# Reshaping a nanobody against Cas2

Our target is the CRISPR-associated endoribonuclease Cas2 from unclassified Candidatus Hadarchaeia: MQTLVIYDISSNQLRDRLAKRLFDYGLQRVQLSAFCGELNSHDRDVLLRELPNFIDGERDRIYVVPLCDRCVRLWRAVAERPVEVVSKREVEIV

Our starting binder is a nanobody of 114 residues: QVQLQESGGGLVQAGGSLRLSCAASGSDFSTAIMGWYRQAPGKQREFVAISGTKNIRYAGSVKGRFTISRDNAKNTVYLQMNSLEPEDTAVYYCNVDDYYDEYWGQGTQVTVSA

Modelled complex:
Amino acid sequence: MQTLVIYDISSNQLRDRLAKRLFDYGLQRVQLSAFCGELNSHDRDVLLRELPNFIDGERDRIYVVPLCDRCVRLWRAVAERPVEVVSKREVEIV
Amino acid sequence: QVQLQESGGGLVQAGGSLRLSCAASGSDFSTAIMGWYRQAPGKQREFVAISGTKNIRYAGSVKGRFTISRDNAKNTVYLQMNSLEPEDTAVYYCNVDDYYDEYWGQGTQVTVSA
Repeated sequence: MQTLVIYDISSNQLRDRLAKRLFDYGLQRVQLSAFCGELNSHDRDVLLRELPNFIDGERDRIYVVPLCDRCVRLWRAVAERPVEVVSKREVEIV
Repeated sequence: QVQLQESGGGLVQAGGSLRLSCAASGSDFSTAIMGWYRQAPGKQREFVAISGTKNIRYAGSVKGRFTISRDNAKNTVYLQMNSLEPEDTAVYYCNVDDYYDEYWGQGTQVTVSA
């Protein structure tokens, strides 16, 4: 399932380490503090167990948002160069 | 205690090759992301290559020239550096991240002369 990970992490070190871990799961960076990509239920559960290690203090936050197919189809980006959303397999249908 | 032992740096002419090694000891690194970063004088440390648990990643500037590899039995990560350019001159650092903690090597100098 497509999964959006959004975070606000105060520590530069922990933020960079979180990004490195999210890249290892195969997620794409869509903004400085946001990643999106396909996660199966097992990888999502493992990621959720790991995420507390990147939090330092009460102001740090991480959101993990699973996106259904409809939400993915409705996704829009507004930028000079929009980020391509999603798996190439689904793009072939469009 | 985790220890990182880096080797393989040195001086080489442009177009040459070097192979960096980083041996890690003192823990189980089966879930670790292992990789290489570099820092040129007066610049910030930058990503070079990562061998993760699921994926391998390269910086755009080294893709096609550098190859990262990993020997899990020896807990060792390698960086094969081909077609070296003067712009590759930097201190190269080994990095090991097991999501609990992050470890850095002492750095090994790579100098590429014109």

The site is mostly helical. On it, the target presents positive Arg17, Lys20 and Arg21, negative Asp24, Asp43 and Glu50, and aromatic Phe23, Tyr25 and Phe54. The nanobody meets this surface with its three binding loops, CDR1, CDR2 and CDR3. We number residues sequentially along each chain, without an antibody numbering scheme.

Every structure and outcome here reflects a model's prediction of the interface, and none comes from the bench.

## Trial 1

We begin in CDR2, with glutamate in place of Thr53 and asparagine in place of Lys54. According to the prediction, this variant binds far worse than the starting design.

Both original residues hydrogen-bond to the target's Asp24, and the lysine forms a salt bridge with its Asp43. The variant cannot be placed reliably, but adding negative charge and removing positive charge probably suits this acidic patch poorly.

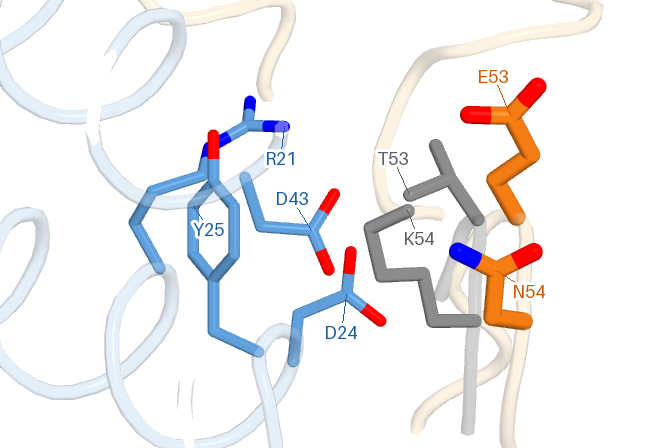
Glu53 and Asn54 overlaid on the earlier pose near the target's Asp24 and Asp43, with old side chains gray, new ones orange and target residues blue. In every panel, a dashed line is a polar contact in that particular model; a bond that most other predictions lack is treated as absent in the text.

## Trial 2

In CDR3, asparagine in place of Glu102 is predicted to impair binding severely.

The glutamate hydrogen-bonds to the target's Gln13, rests against its Arg17 and pairs with its Lys20. No dependable structure emerges, but a shorter, neutral asparagine cannot supply that salt bridge, which may explain the loss.

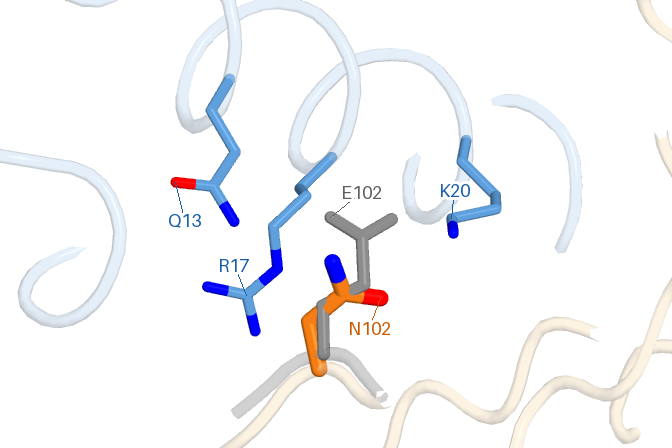
Asn102 overlaid on the earlier pose, beside the target's Gln13, Arg17 and Lys20.

## Trial 3

Back in CDR2, arginine in place of Gly52 with histidine in place of Asn55 is computed to be strongly affinity-lowering.

The glycine only grazes the target's Asp24, while the asparagine hydrogen-bonds with it. Arginine may crowd the loop, or histidine may disrupt those bonds. With the variant's position uncertain, we cannot say which.

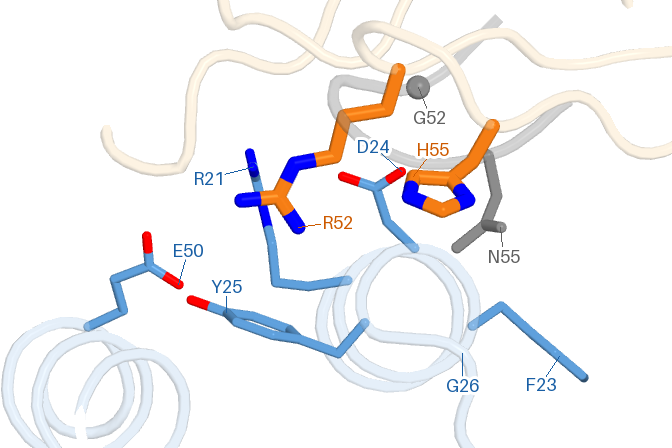
Arg52 and His55 on the earlier pose, near the target's Phe23, Asp24 and Tyr25.

## Trial 4

Now we pair arginine in place of Gly52 with tyrosine in place of Arg57. Next to the best design so far, modelled binding is far worse.

The binder's Arg57 originally lies against the target's Phe23, and the new contacts are unresolved. Arginine at 52 is shared with the previous trial, so crowding is a suspect, though neither trial isolates it.

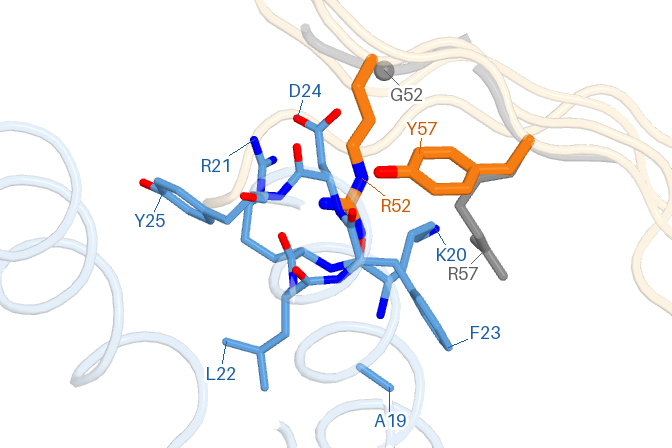
Arg52 and Tyr57 on the earlier pose, near the target's Phe23 and Asp24.

## Trial 5

With phenylalanine in place of Ile33 and arginine in place of Tyr99, predicted binding is far weaker than that of the best design so far.

In CDR1, the isoleucine nestles against the target's Lys20, Arg21 and Asp24. In CDR3, the tyrosine lies against its Arg21, Glu50 and Asn53. We get no trustworthy arrangement; perhaps the new ring is too bulky, or the new charge is repelled by the target's arginines.

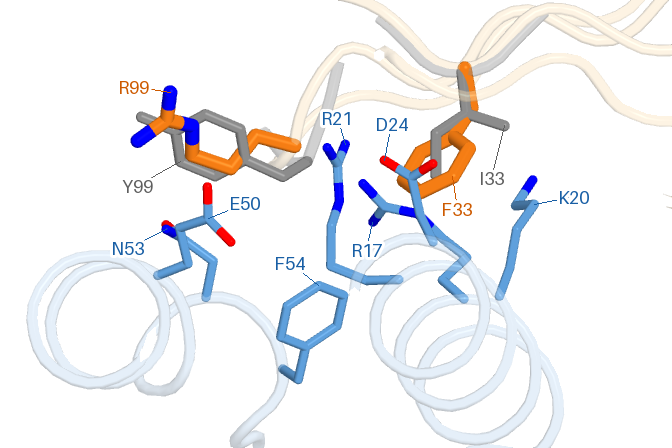
Phe33 and Arg99 on the earlier pose, with the target's Lys20, Arg21 and Glu50.

## Trial 6

Next, CDR3 receives arginine in place of Tyr100 and glycine in place of Asp101. The prediction has this variant binding better, and we carry both substitutions forward.

Before and after, both positions only brush the target's Arg17, with position 100 also skimming its Asn53. These contacts do not explain the gain, though glycine might let the loop settle more comfortably.

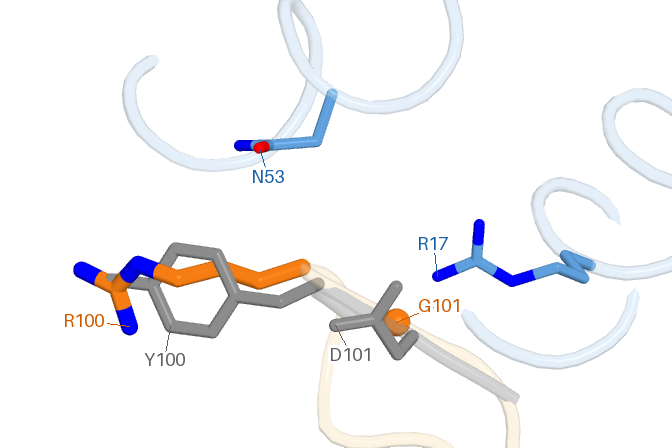
Arg100 and Gly101 beside the target's Arg17 and Asn53.

## Trial 7

Introducing valine in place of Thr31 and valine in place of Tyr99 improves computed binding, and both join the best design so far.

Position 31, in CDR1, keeps its backbone hydrogen bond to the target's Arg21. Position 99 keeps its backbone bond to the target's Arg17 and its packing against Glu50, Asn53 and Phe54, but no longer leans on Arg21. A compact hydrophobic side chain seems sufficient there, although the credit belongs to the pair.

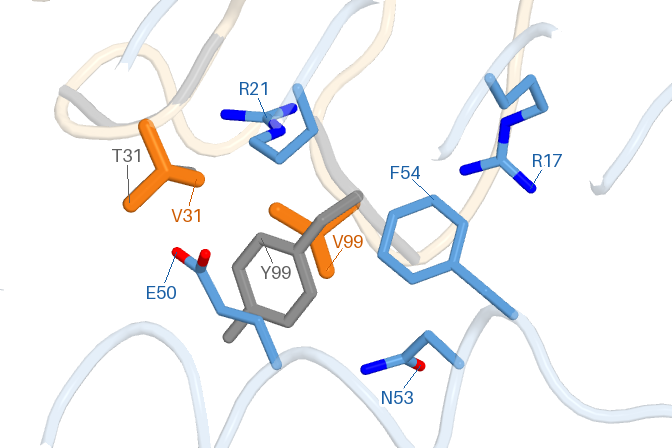
Val31 and Val99 among the target's Arg17, Arg21, Glu50, Asn53 and Phe54.

## Trial 8

Glycine in place of Asp97, together with isoleucine in place of Gly101, is predicted to lower affinity sharply.

At this point the CDR3 aspartate forms salt bridges with the target's Arg17, Lys20 and Arg21, whereas position 101 hardly reaches the target. The variant has no convincing placement. Losing the charge is the likelier cause, but isoleucine could also strain the loop.

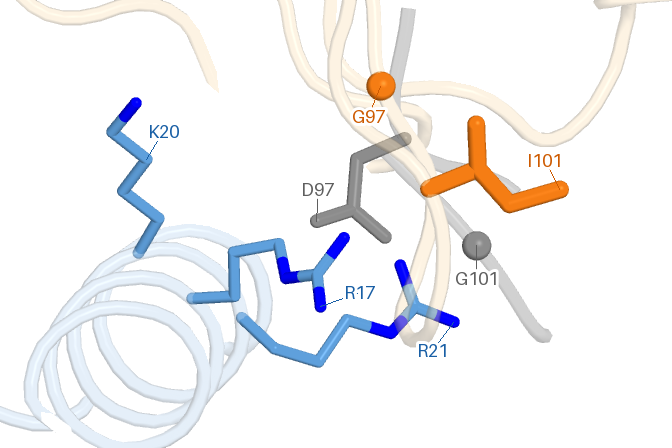
Gly97 and Ile101 with the target's Arg17, Lys20 and Arg21.

## Trial 9

What about proline in place of Asp97, on its own? Compared with the best design so far, this variant is expected to bind far worse.

The nanobody adopts a different pose, with proline against the target's Val46 and Glu50 and the aspartate's salt bridges gone. That suggests the aspartate anchors the original orientation, though proline also restricts the backbone.

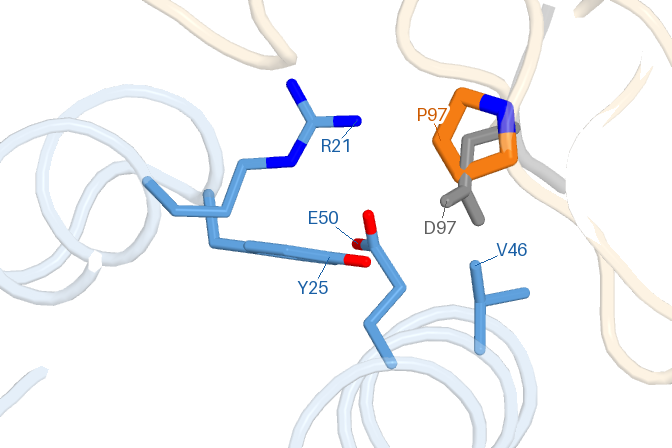
Pro97 with the target's Val46 and Glu50, the old binder overlaid on the new pose.

## Trial 10

With threonine in place of Val31 and glycine in place of Val99, modelled binding falls far below that of the best design so far.

Both positions keep their backbone hydrogen bonds, and glycine adds one to the target's Asn53. But packing against the target's Glu50, Asn53 and Phe54 disappears, and the binder's Lys54 stops leaning on the target's Asp24. Since threonine served in earlier designs, the missing side chain at 99 is the more plausible cause.

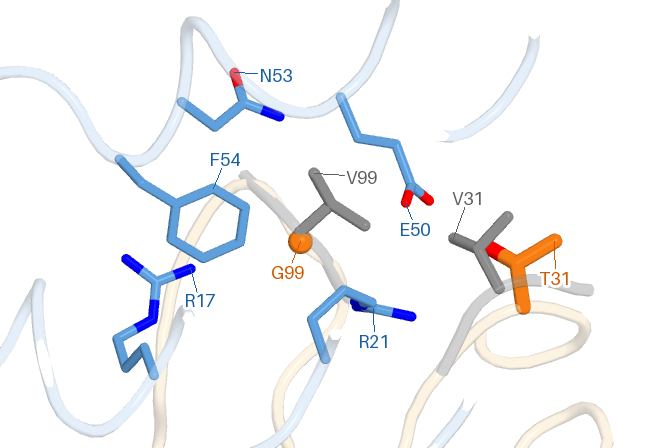
Thr31 and Gly99 near the target's Arg21, Glu50, Asn53 and Phe54.

## Trial 11

We return to CDR2 for valine in place of Thr53 and threonine in place of Lys54. By the prediction, binding is much worse.

The resulting pose is uncertain. Still, valine lacks a hydroxyl to offer the target's Asp24, and threonine has no charge for its Asp43. Either loss could matter, even with no negative charge added.

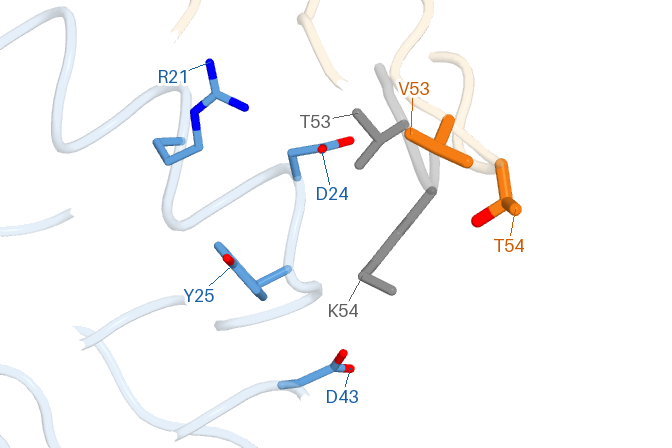
Val53 and Thr54 on the earlier pose, near the target's Asp24 and Asp43.

## Trial 12

Alanine in place of Gly52, introduced with arginine in place of Asn55, greatly impairs predicted binding.

We have no reliable view of the new contacts. Even a methyl group may be too much at 52, or the long arginine may fail to reproduce asparagine's hydrogen bond to the backbone of the target's Asp24.

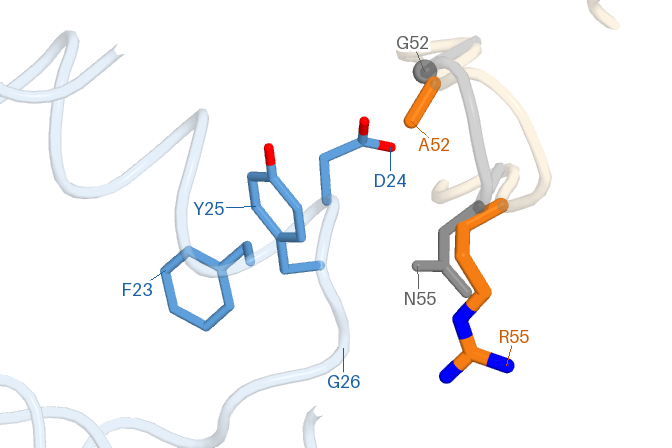
Ala52 and Arg55 on the earlier pose, beside the target's Phe23 through Gly26.

## Trial 13

Lysine in place of Arg100 is computed to be affinity-preserving, and the arginine stays.

Either side chain makes only glancing contact with the target's Arg17 and Asn53. That fits a peripheral position where one long, positive residue can stand in for another.

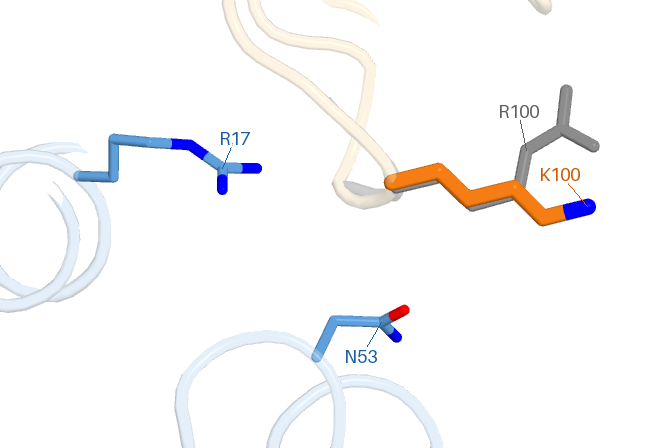
Lys100 beside the target's Arg17 and Asn53.

## Trial 14

Now take aspartate in place of Ile33 and threonine in place of Asp97. Against the best design so far, the variant is modelled as binding far worse.

Its placement is unresolved. The first substitution trades hydrophobic packing for a negative charge near the target's Asp24, and the second removes a charged partner of its Arg17, Lys20 and Arg21. Both plausibly contribute.

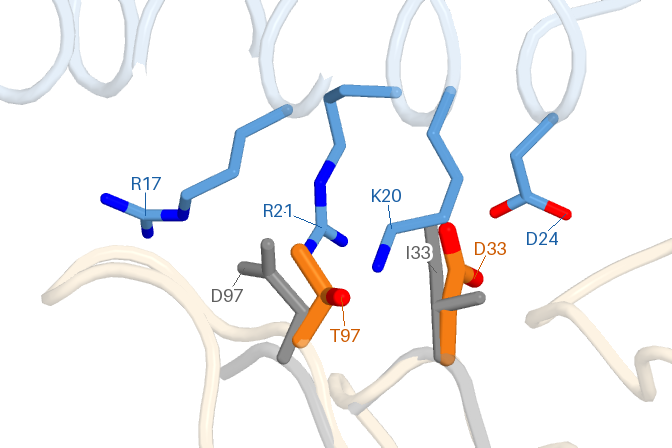
Asp33 and Thr97 on the earlier pose, with the target's Arg17, Lys20, Arg21 and Asp24.

## Trial 15

With arginine in place of Val31, predicted binding is better than that of the best design so far, so we keep it.

The backbone bond to the target's Arg21 remains, and the longer side chain adds a hydrogen bond to its Tyr25 and a salt bridge with its Glu50. These apparently outweigh two costs: the new charge sits near the target's positive Arg21, and the binder's Lys54 loses its packing against the target's Asp24 and Tyr25.

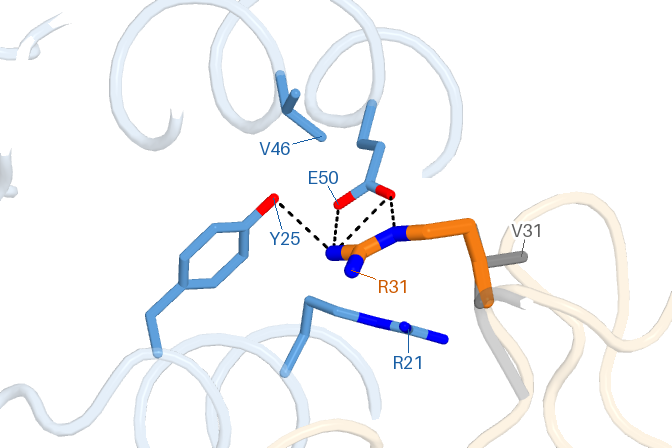
Arg31 with the target's Arg21, Tyr25 and Glu50.

## Trial 16

In CDR3, we have serine in place of Asp98 and serine in place of Gly101. According to the prediction, binding is about the same, and neither is kept.

Position 98 still just brushes the target's Arg21, and position 101 its Arg17. The binder's Asn55 loses a hydrogen bond to the backbone of the target's Phe23, at no evident net cost.

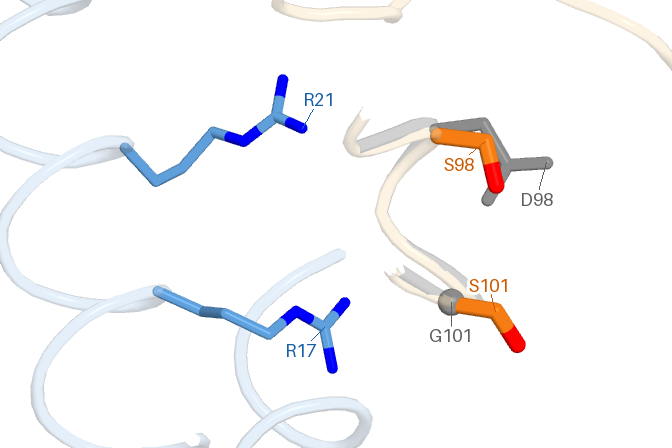
Ser98 and Ser101 near the target's Arg17 and Arg21.

## Trial 17

Introducing leucine in place of Ile33 and aspartate in place of Gly52 severely weakens computed binding.

No clear pose emerges. Aspartate would put bulk and like charge beside the target's Asp24, a plausible penalty. Leucine looks conservative, but its different branching could disturb packing against the target's Lys20 and Arg21.

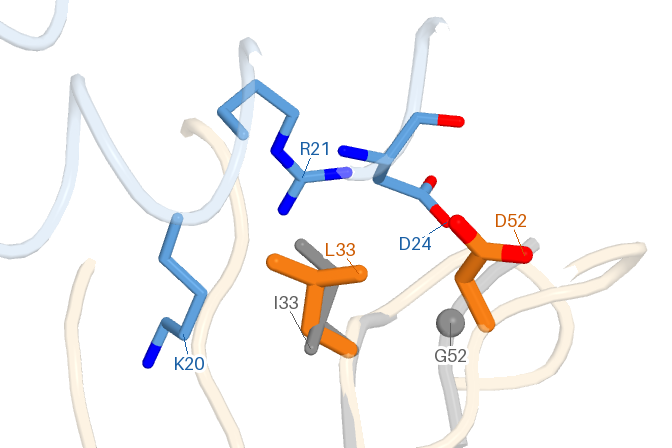
Leu33 and Asp52 on the earlier pose, beside the target's Lys20, Arg21 and Asp24.

## Trial 18

Tyrosine in place of Arg57 with arginine in place of Val99 is predicted to be strongly affinity-lowering.

Tyrosine keeps the packing against the target's Phe23 and bonds to its backbone, while the binder's Asn55 loses its bond there. Arginine gives up valine's backbone bond to the target's Arg17 and its packing against Glu50, Asn53 and Phe54. That loss probably dominates, despite new contacts from the binder's Asp97 and Asp98 to the target's Arg17.

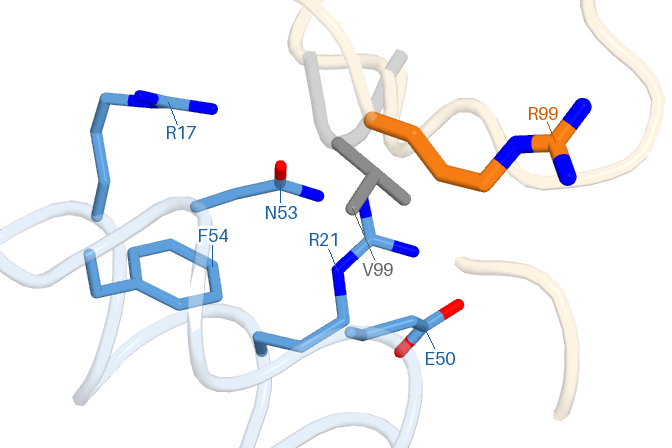
Arg99 near the target's Arg17, Glu50, Asn53 and Phe54.

## Trial 19

Consider lysine in place of Arg57 and tyrosine in place of Val99. Next to the best design so far, this variant is expected to bind about equally well, and we adopt neither substitution.

Lysine still rests against the target's Phe23, and tyrosine preserves valine's backbone bond and packing. The binder's Asn55 and Asp97 gain packing against the target's Phe23 and Arg17, respectively, without clear benefit. Position 99 appears to accept either valine or tyrosine.

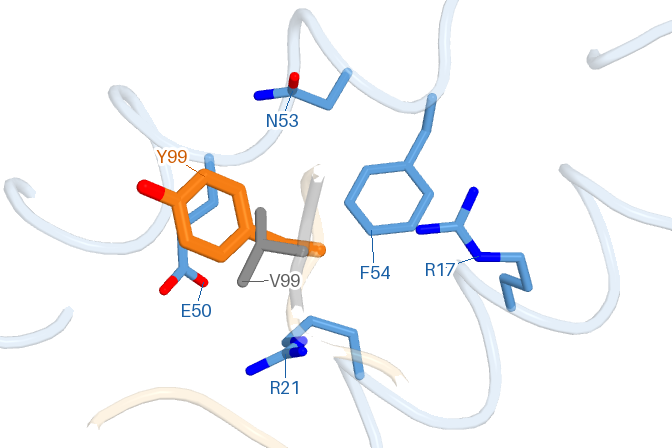
Tyr99 near the target's Arg17, Glu50, Asn53 and Phe54.

## What this target wants

The best design overall comes from trial 15. It carries Arg31, Val99, Arg100 and Gly101, has a confidently modelled interface, and is predicted to bind far better than the start.

Here is its sequence: QVQLQESGGGLVQAGGSLRLSCAASGSDFSRAIMGWYRQAPGKQREFVAISGTKNIRYAGSVKGRFTISRDNAKNTVYLQMNSLEPEDTAVYYCNVDDVRGEYWGQGTQVTVSA

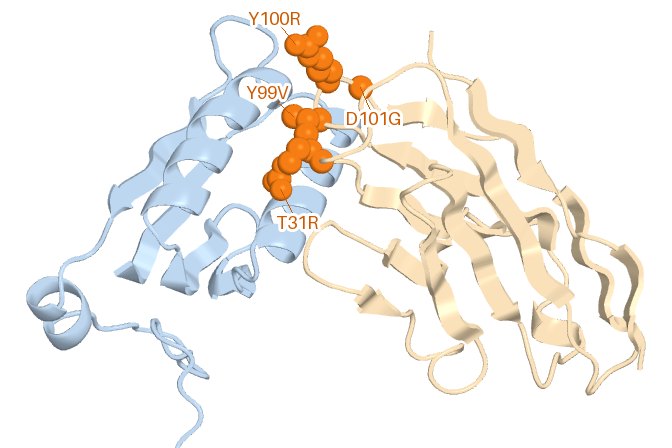
The final complex, with the target pale blue, the binder pale orange and side chains that differ from the start as orange spheres.

The predictions favor matching charge patch by patch. The target's Arg17, Lys20 and Arg21 are met by acidic binder residues, Asp97 and Glu102. Around the target's Asp24 and Asp43, the favored partners are the binder's hydrogen-bonding Thr53 and Asn55 and positive Lys54. Arginine at binder position 31 extends the interface to the target's Tyr25 and Glu50.

For packing, the predictions favor valine or tyrosine at binder position 99, arginine or lysine at 57, and retaining Ile33 and tiny Gly52. Positions 98, 100 and 101 sit at the edge and allow some variation, with Arg100 and Gly101 preferred as a pair over the originals.

They argue against removing the binder's charges at 97 or 102 and, less certainly because those substitutions come in pairs, against glycine or arginine at 99, enlarging 52, or bringing acidic side chains near the target's Asp24.